# Editing a minibinder against an ABC transporter domain

The target is an ABC transporter domain-containing protein, from the family that uses ATP to drive membrane transport. The site combines nonpolar side chains from helices, a strand and nearby loops, with several arginines around them.

Target sequence: MSDLIRLDAVSRRFTLGGSEVAALDRVSLRVAEGEYLAVMGPSGSGKSTLLNVLGLLDRPDEGRYWLGGEDTATLSEPALAQLRGHRIGFVFQSFHLISRLTARENVELPLMLCGITPAERHRRSQQLLGELGLENRAGHRPAELSGGQRQRVAIARAMAMAPRLILADEPTGNLDSRSGEEVITLLEGLNREQGITLVVVTHDPRLGERAGRRILMNDGRINIDSGGG

The starting design is a helical minibinder of 88 residues: MKREAKLFFSLFFFHLFSSFSSGKIDEFFEEKEDLFEDLLEEFGIDPEYFFKKLQEAYDSRGNKKIAIKILKELKAEVMRFIEEEEKR

Predicted starting complex, target first:
Amino acid sequence: MSDLIRLDAVSRRFTLGGSEVAALDRVSLRVAEGEYLAVMGPSGSGKSTLLNVLGLLDRPDEGRYWLGGEDTATLSEPALAQLRGHRIGFVFQSFHLISRLTARENVELPLMLCGITPAERHRRSQQLLGELGLENRAGHRPAELSGGQRQRVAIARAMAMAPRLILADEPTGNLDSRSGEEVITLLEGLNREQGITLVVVTHDPRLGERAGRRILMNDGRINIDSGGG
Amino acid sequence: MKREAKLFFSLFFFHLFSSFSSGKIDEFFEEKEDLFEDLLEEFGIDPEYFFKKLQEAYDSRGNKKIAIKILKELKAEVMRFIEEEEKR
């Protein structure tokens, strides 16, 4: 199938302590639509920087990034923001649910930020919460939810705009073993049943073993790529 | 953490600029302002300052160029703050 993600010799550098650090050093990567990719490696290997580039949160300093065939280097900041909001869902280790908002309101956040009407937002959030077994928790605030329930709300939020790509940063890192397994199964289902492309940054070997493809990063480079996709 | 802030605020500002351009800014402020206090607090941004700047842009809504300039400056300040806090 066609590639959803194409990186061509992407580099990203930061100034740290007065000198430049190459957080990514000419990284090339192609991810097909519907792939489930695990990105692994030690702290400082470039995993988070790669996720930021893939999520359109950082621009490459060198190289090119195409998302869905669109050359992101040619896009204005408004066009990038639109692409982020419509094509990419994010799942975070610490959930980042808004504490004053209910579960439903948290799921509606991306819809509201993209200008979707209240009636449509309510319908979509109700559908997603029902699919994730949270319809009875829709009116609860995050403090009233378990860690596993919070992560399912966060996944529903990531799905709200029906994205082609979900980027997950350590999605099981704050969960007990059982809740972690449930979240892994949920993410696999999104990939297998809905064809969503899934890129997971993780140290959890269970996620690494379940992904169809694994890459191991070190020093801003891809060292190993299983090519399993 | 800073990735989440960049995500939410870039999308927020995109829709805000679009609402000014389309003339739907009243709907935007009615729906968005109630939402963002906890978002701001989660990322360490002073809600009182942020909403003061939004109010300045709203008060200038009769002149799109002025309102958009205020919002671009606010966006730049927020993004610099997020980046500087990451370094601390």

Two binder helices form the interface. On helix 1, L7 lies against target F90 and F92, while F8, L11 and F12 cover the patch around target L109, L113 and C114. On helix 2, K32 and L35 meet target M112, and D38 and L39 reach the target loop carrying I98 and R100.

Every structure and effect described here is a computed prediction, not a measurement. Each mutant is made from the best design so far, the incumbent, and compared with it.

## L11->V

Binder L11, in helix 1, rests against target G85, L113 and C114. With valine there, the mutant is a poorer predicted binder. It cannot be placed reliably on the target, so there are no new contacts to read. Valine is shorter and less suited to a helix, and either property could be responsible.

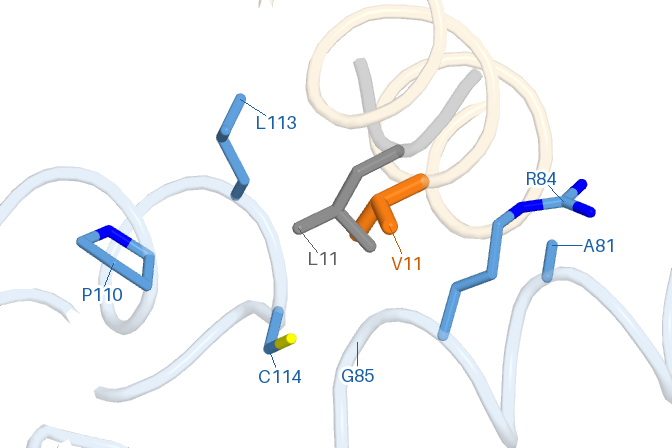
L11->V near target G85, L113 and C114, with the old side chain in gray, the new one in orange and target residues in blue. In every panel, a dashed line is a polar contact in that particular model; the description keeps to bonds found in a majority of the models.

## K32->Y

In helix 2, binder K32 lies along target M112 and hydrogen-bonds to its backbone. Tyrosine is predicted to be harmless but no improvement, and the starting design stays. Y32 makes both of the same interactions, which suggests that the positive charge is dispensable here.

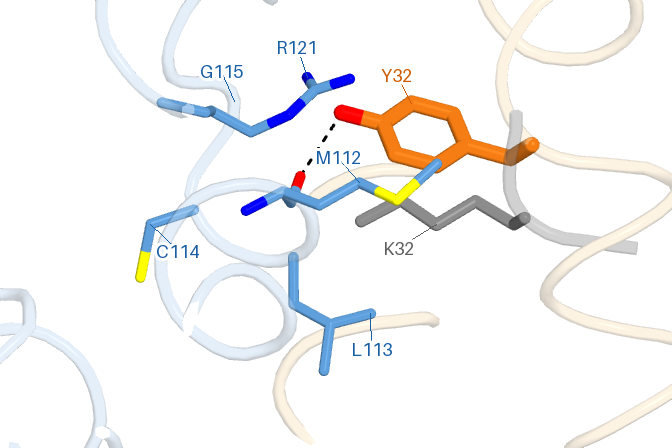
K32->Y beside target M112, L113 and R121.

## D38->I

Binder D38, further along helix 2, sits against target R100. The isoleucine mutant is a better predicted binder and becomes the incumbent. I38 still touches R100, and binder L7 gains a contact with target R84. An acid looks a natural partner for arginine, but this one has no modelled salt bridge to lose, and a nonpolar side chain may suit the arginine's aliphatic stem better.

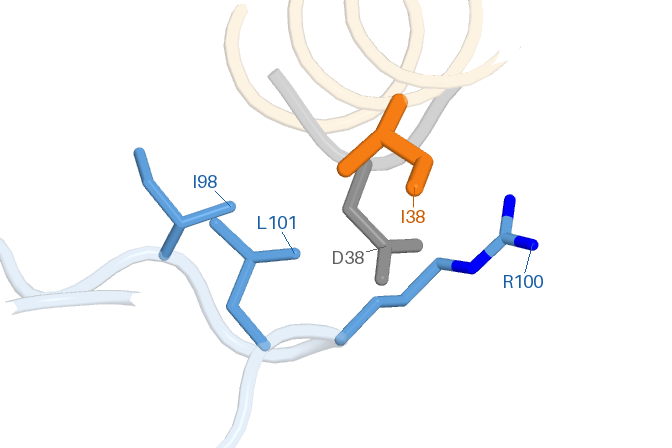
D38->I with target I98, R100 and L101, the old binder superimposed on the new pose.

## L7->I

Binder L7 projects from helix 1 among target L57, R84, F90 and F92. Swapping it for its isomer is predicted to be helpful, and I7 joins I38 in the incumbent. The new side chain keeps the nonpolar partners and leaves R84, while binder E42 comes against target S99. Its branching probably fits this hydrophobic surface better.

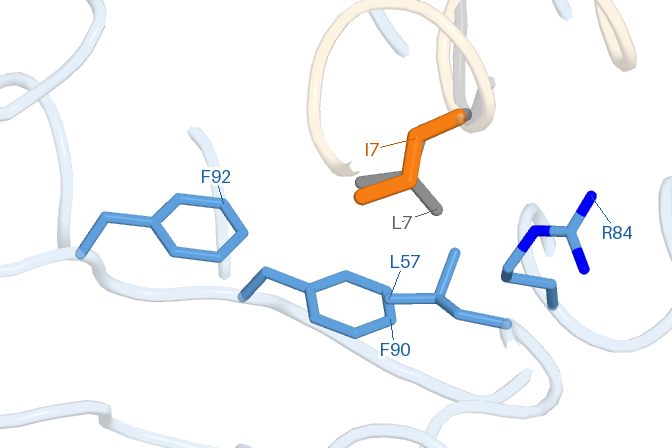
L7->I among target L57, R84, F90 and F92.

## F17->E + E41->D + Y49->K

Binder F17 in helix 1 and Y49 in helix 3 have no consistent target partner, whereas E41 in helix 2 forms a salt bridge with target R100. Together the edits are predicted to be neutral, and they are set aside. D41 preserves the bridge, and binder E37 also pairs with R100. That extra pairing brings no net benefit, though the edits could be offsetting one another.

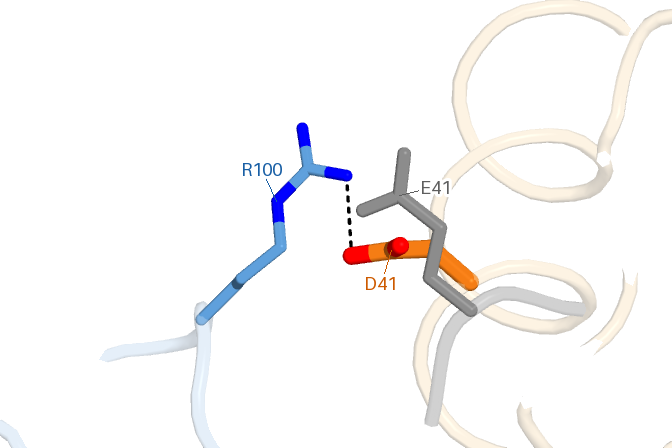
E41->D next to target R100.

## L16->Q

Binder L16 belongs to helix 1 but makes no lasting contact with the target. Glutamine here is predicted to be harmful. Q16 also stays off the target, yet the interface shifts: among other changes, binder F8 trades target I98 for R157, and binder M1 leaves target H96. The leucine may support the binder's own fold, which would let a polar replacement act at a distance.

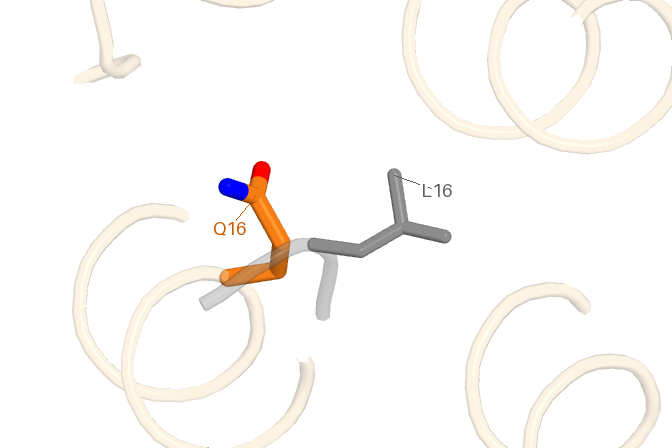
L16->Q, with no target residue near enough to draw.

## S18->I

Binder S18 is another helix 1 residue without a regular target contact. The mutant is neither a better nor a poorer predicted binder, so serine remains. I18 finds no partner either, and its added nonpolar surface apparently goes unused.

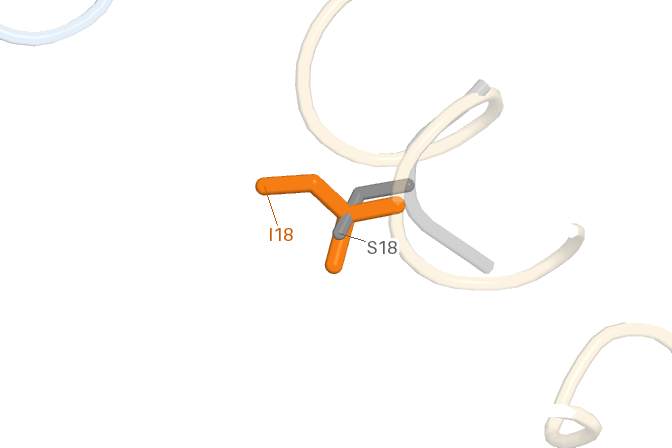
S18->I, with no target residue within drawing range.

## F12->M

The ring of binder F12, on helix 1, leans on target L113. Methionine makes a poorer predicted binder. M12 fails to hold that contact, and several helix 2 contacts go too, including binder L35 with target L113. The rigid ring likely braces this region in a way that a flexible chain cannot.

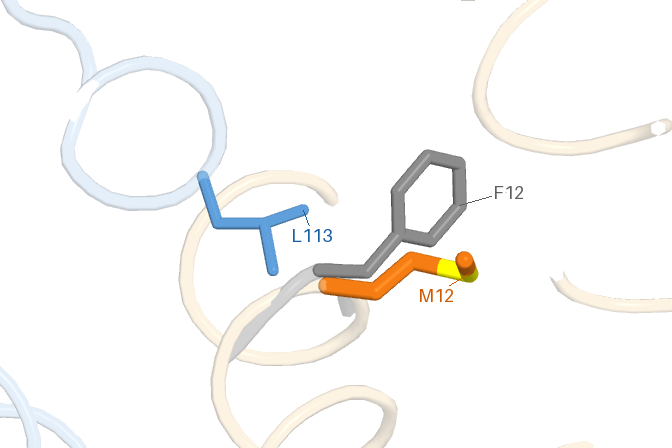
F12->M beside target L113.

## L35->I

From helix 2, binder L35 covers target L109, M112 and L113. Moving its branch point is predicted to be harmful. I35 keeps M112 but exchanges the two leucines for target L101 and E105, and binder F8 loses target I98. The drift away from the central hydrophobic patch may be the cost, even though binder F36 and L39 pick up contacts there.

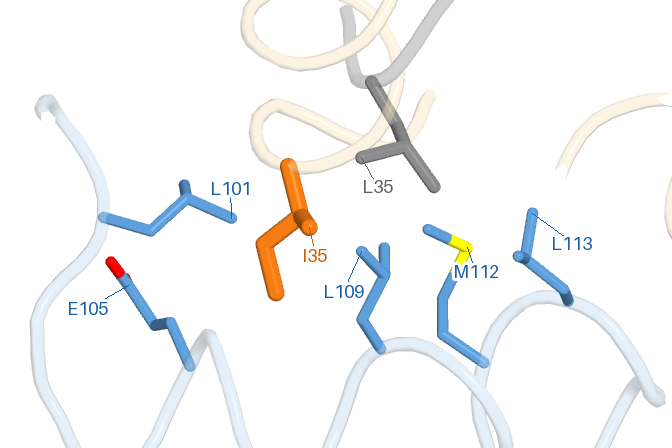
L35->I among target L101, E105, L109, M112 and L113.

## E4->V + K6->E + F8->K

All three edits fall in helix 1. Binder E4 touches target F92 and hydrogen-bonds to H96, binder K6 bonds to the backbone of target L57, and binder F8 nestles among target I98, L109 and L113. This mutant is a far poorer predicted binder, with no dependable pose. A charge among nonpolar residues and the loss of hydrogen bonds are both plausible causes, but they cannot be separated.

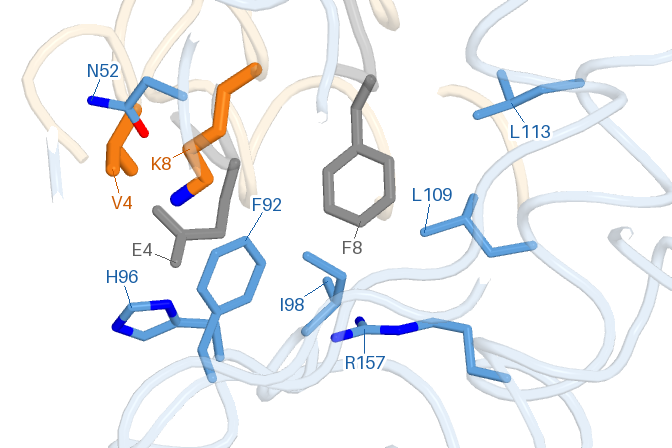
F8->K and E4->V overlaid on the earlier design's pose, near target F92, H96, I98, L109 and L113.

## L11->V + F12->K + F43->P

On helix 1, binder L11 meets target L113 and C114, and binder F12 shares L113; on helix 2, binder F43 contacts target I98. The combination is predicted to be very harmful, and no convincing complex emerges. L11->V is already unfavorable alone. Lysine beside a nonpolar patch and proline in a helix may each add to the damage.

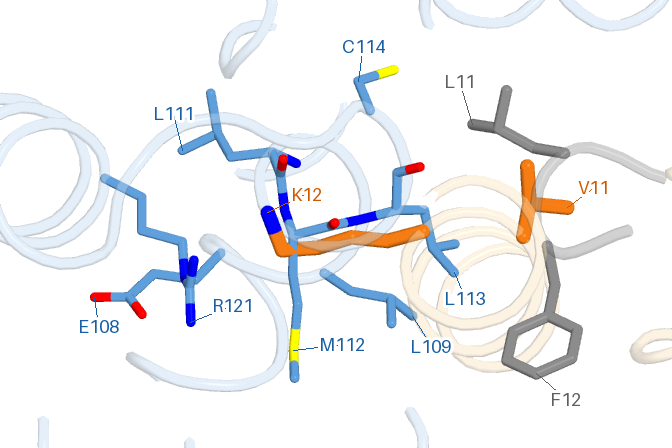
L11->V and F12->K overlaid on the earlier design's pose, near target M112, L113 and C114.

## I7->S

Binder I7 fills the space between target L57, F90 and F92. Serine gives a much poorer predicted binder. S7 only grazes L57 and F90, and neighboring binder F8 loses target L113. Taken with the leucine comparison, this suggests that position 7 needs nonpolar bulk first, with shape refining the fit.

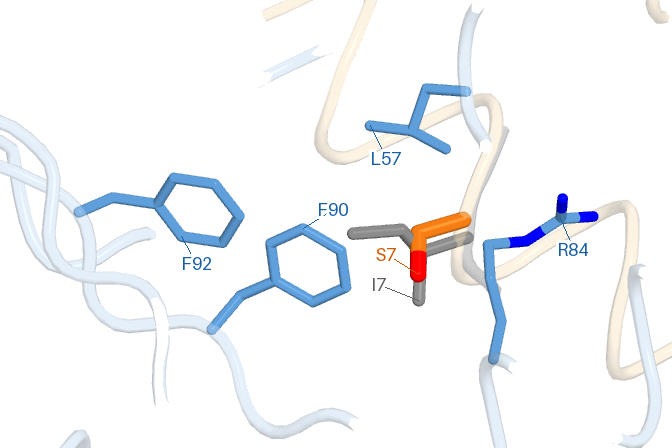
I7->S facing target L57, R84, F90 and F92.

## M1->N

Binder M1, in the loop ahead of helix 1, lies against target H96. The edit is predicted to be harmful. N1 still touches the histidine, but binder E4 no longer hydrogen-bonds to it, and more distant contacts rearrange. Methionine may help keep the start of the helix aligned for that bond.

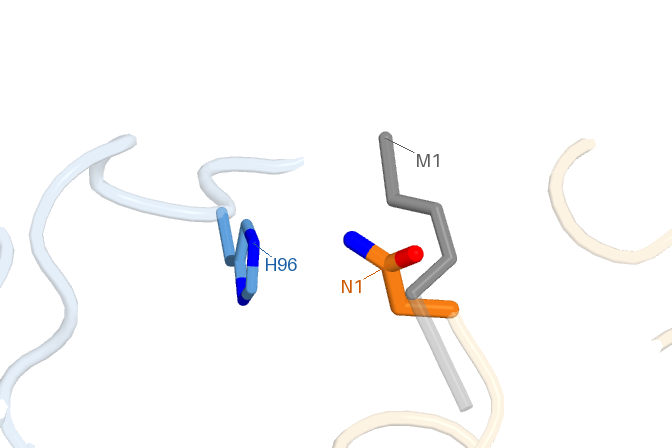
M1->N beside target H96.

## S10->R + F12->Q + E42->Y

In helix 1, binder S10 hydrogen-bonds to target R84, and binder F12 touches target L113. In helix 2, binder E42 lies along target I98 and bonds to both the backbone and side chain of target S99. Replacing all three is predicted to be severely harmful, and the pose becomes uncertain. Repulsion between arginines, loss of the ring and broken hydrogen bonds could all contribute.

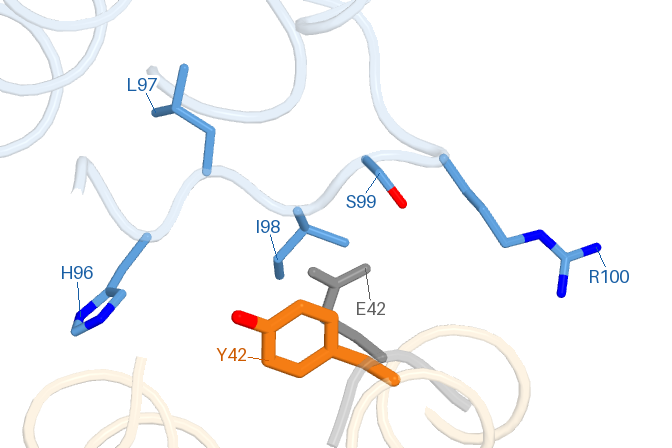
E42->Y by target I98, S99 and R100.

## L39->M

Binder L39, in helix 2, contacts target I98. Methionine is predicted to be harmless, but it offers no advantage and is not kept. M39 merely brushes target L113, while binder F8 gains target R157. The contact with I98 may be expendable because other binder residues also cover it.

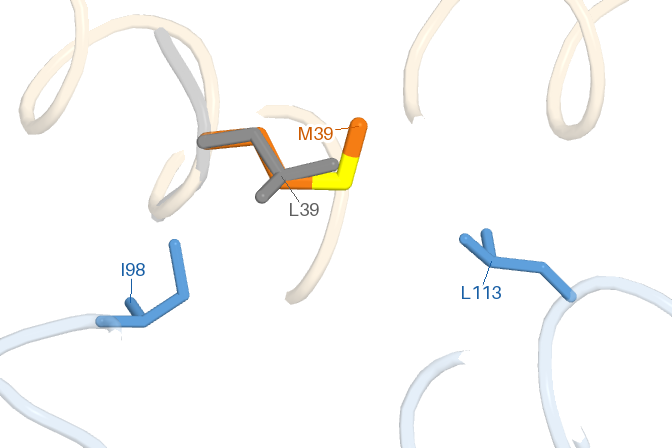
L39->M with target I98 and L113.

## F8->Y + K32->Y + E41->D

Binder F8 sits among target I98, L109 and L113, binder K32 holds target M112, and binder E41 pairs with target R100. The mutant is a better predicted binder, and all three edits enter the incumbent.

Y8 retains the ring's nonpolar contacts and adds a hydrogen bond to target R157. Y32 and D41 preserve their predecessors' interactions, binder E37 gains a salt bridge to R100, and binder I7 loses target F92. The new hydrogen bond is an attractive explanation, since the other two edits appear earlier in neutral mutants. F8->Y is never tested alone, however, so the credit belongs to the set.

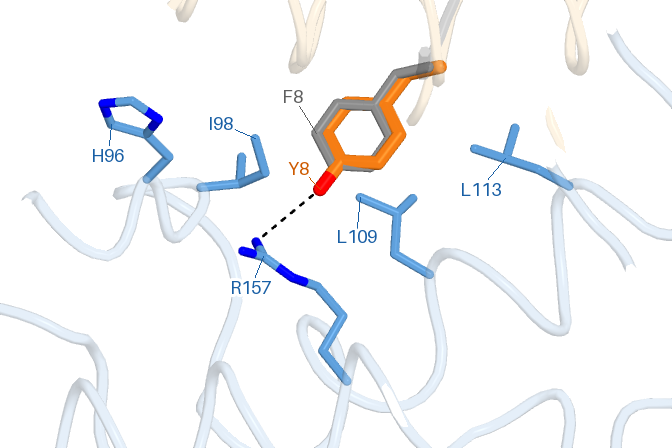
F8->Y among target I98, L109, L113 and R157.

## S18->I

Binder S18 still has no settled target contact in the new incumbent. This time isoleucine is predicted to be harmful. I18 remains unpartnered, and the only change is that binder I7 regains target F92. The contacts do not explain this result.

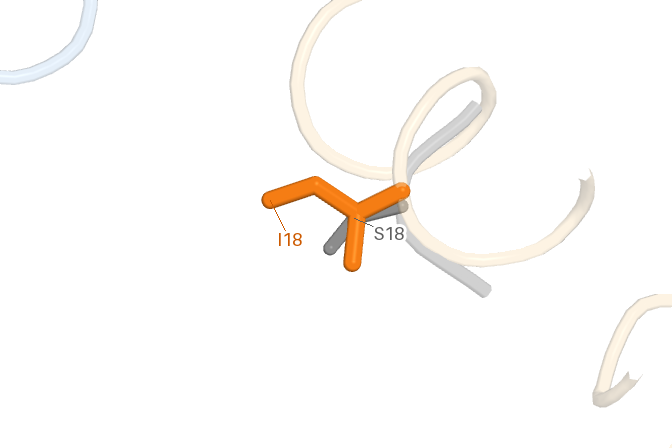
S18->I, with no target residue close enough to show.

## L35->I

Binder L35 again spans target L109, M112 and L113, now with binder Y32 a helical turn away. Here the edit is predicted to be harmless, and the incumbent stays as it is. I35 touches target L101, L109 and M112. Keeping L109, which the earlier isoleucine mutant loses at this position, may be why the swap is now tolerated.

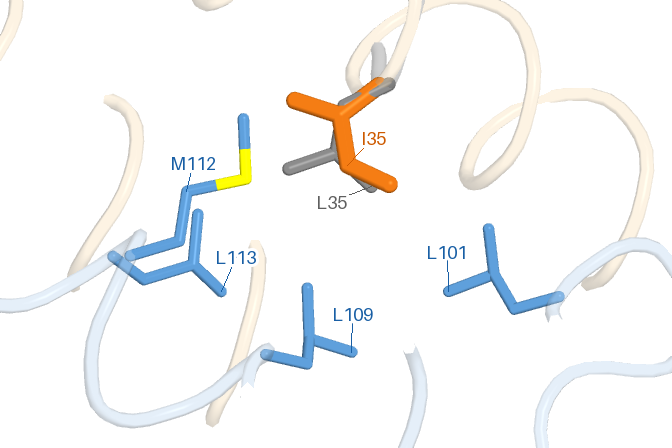
L35->I among target L101, L109, M112 and L113.

## L7->I + F8->Y + K32->Y + D38->I + E41->D

The best design overall carries these five edits. It is a far better predicted binder than the starting design, and its interface is modelled with confidence.

Final sequence: MKREAKIYFSLFFFHLFSSFSSGKIDEFFEEYEDLFEILLDEFGIDPEYFFKKLQEAYDSRGNKKIAIKILKELKAEVMRFIEEEEKR

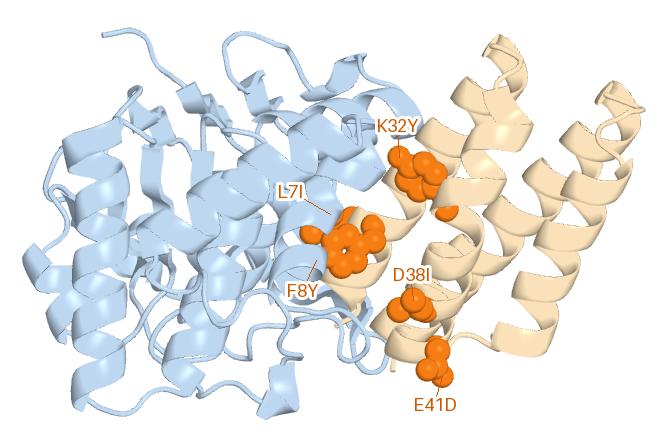
The whole final complex, with the target in pale blue, the binder in pale orange and the side chains that differ from the start as orange spheres.

## What this target wants from a binder

The predictions favor a nonpolar face on helix 1. Isoleucine is the best residue tried at binder position 7, against target L57 and F90. Leucine at 11 and phenylalanine at 12 cover target L113. Binder position 8 suits an aromatic ring among target I98, L109 and L113, and tyrosine there can also reach target R157.

On helix 2, the predictions favor isoleucine over aspartate at 38, beside target R100 and L101, and leucine is the safer choice at 35. Binder position 32 accepts lysine or tyrosine, 39 accepts leucine or methionine, and either acid at 41 can pair with target R100. Polar contacts frame the modelled core: binder E4, S10 and E42 hydrogen-bond to target H96, R84 and S99 respectively, although their individual worth is untested.

The predictions argue against shrinking the core side chains, and against combinations that put charge into that core or proline into an interface helix. They also favor keeping binder M1, L16 and S18, since residues at or beyond the edge of the interface can still matter. An edit that is tolerated in one design needs checking again once the rest of the binder changes.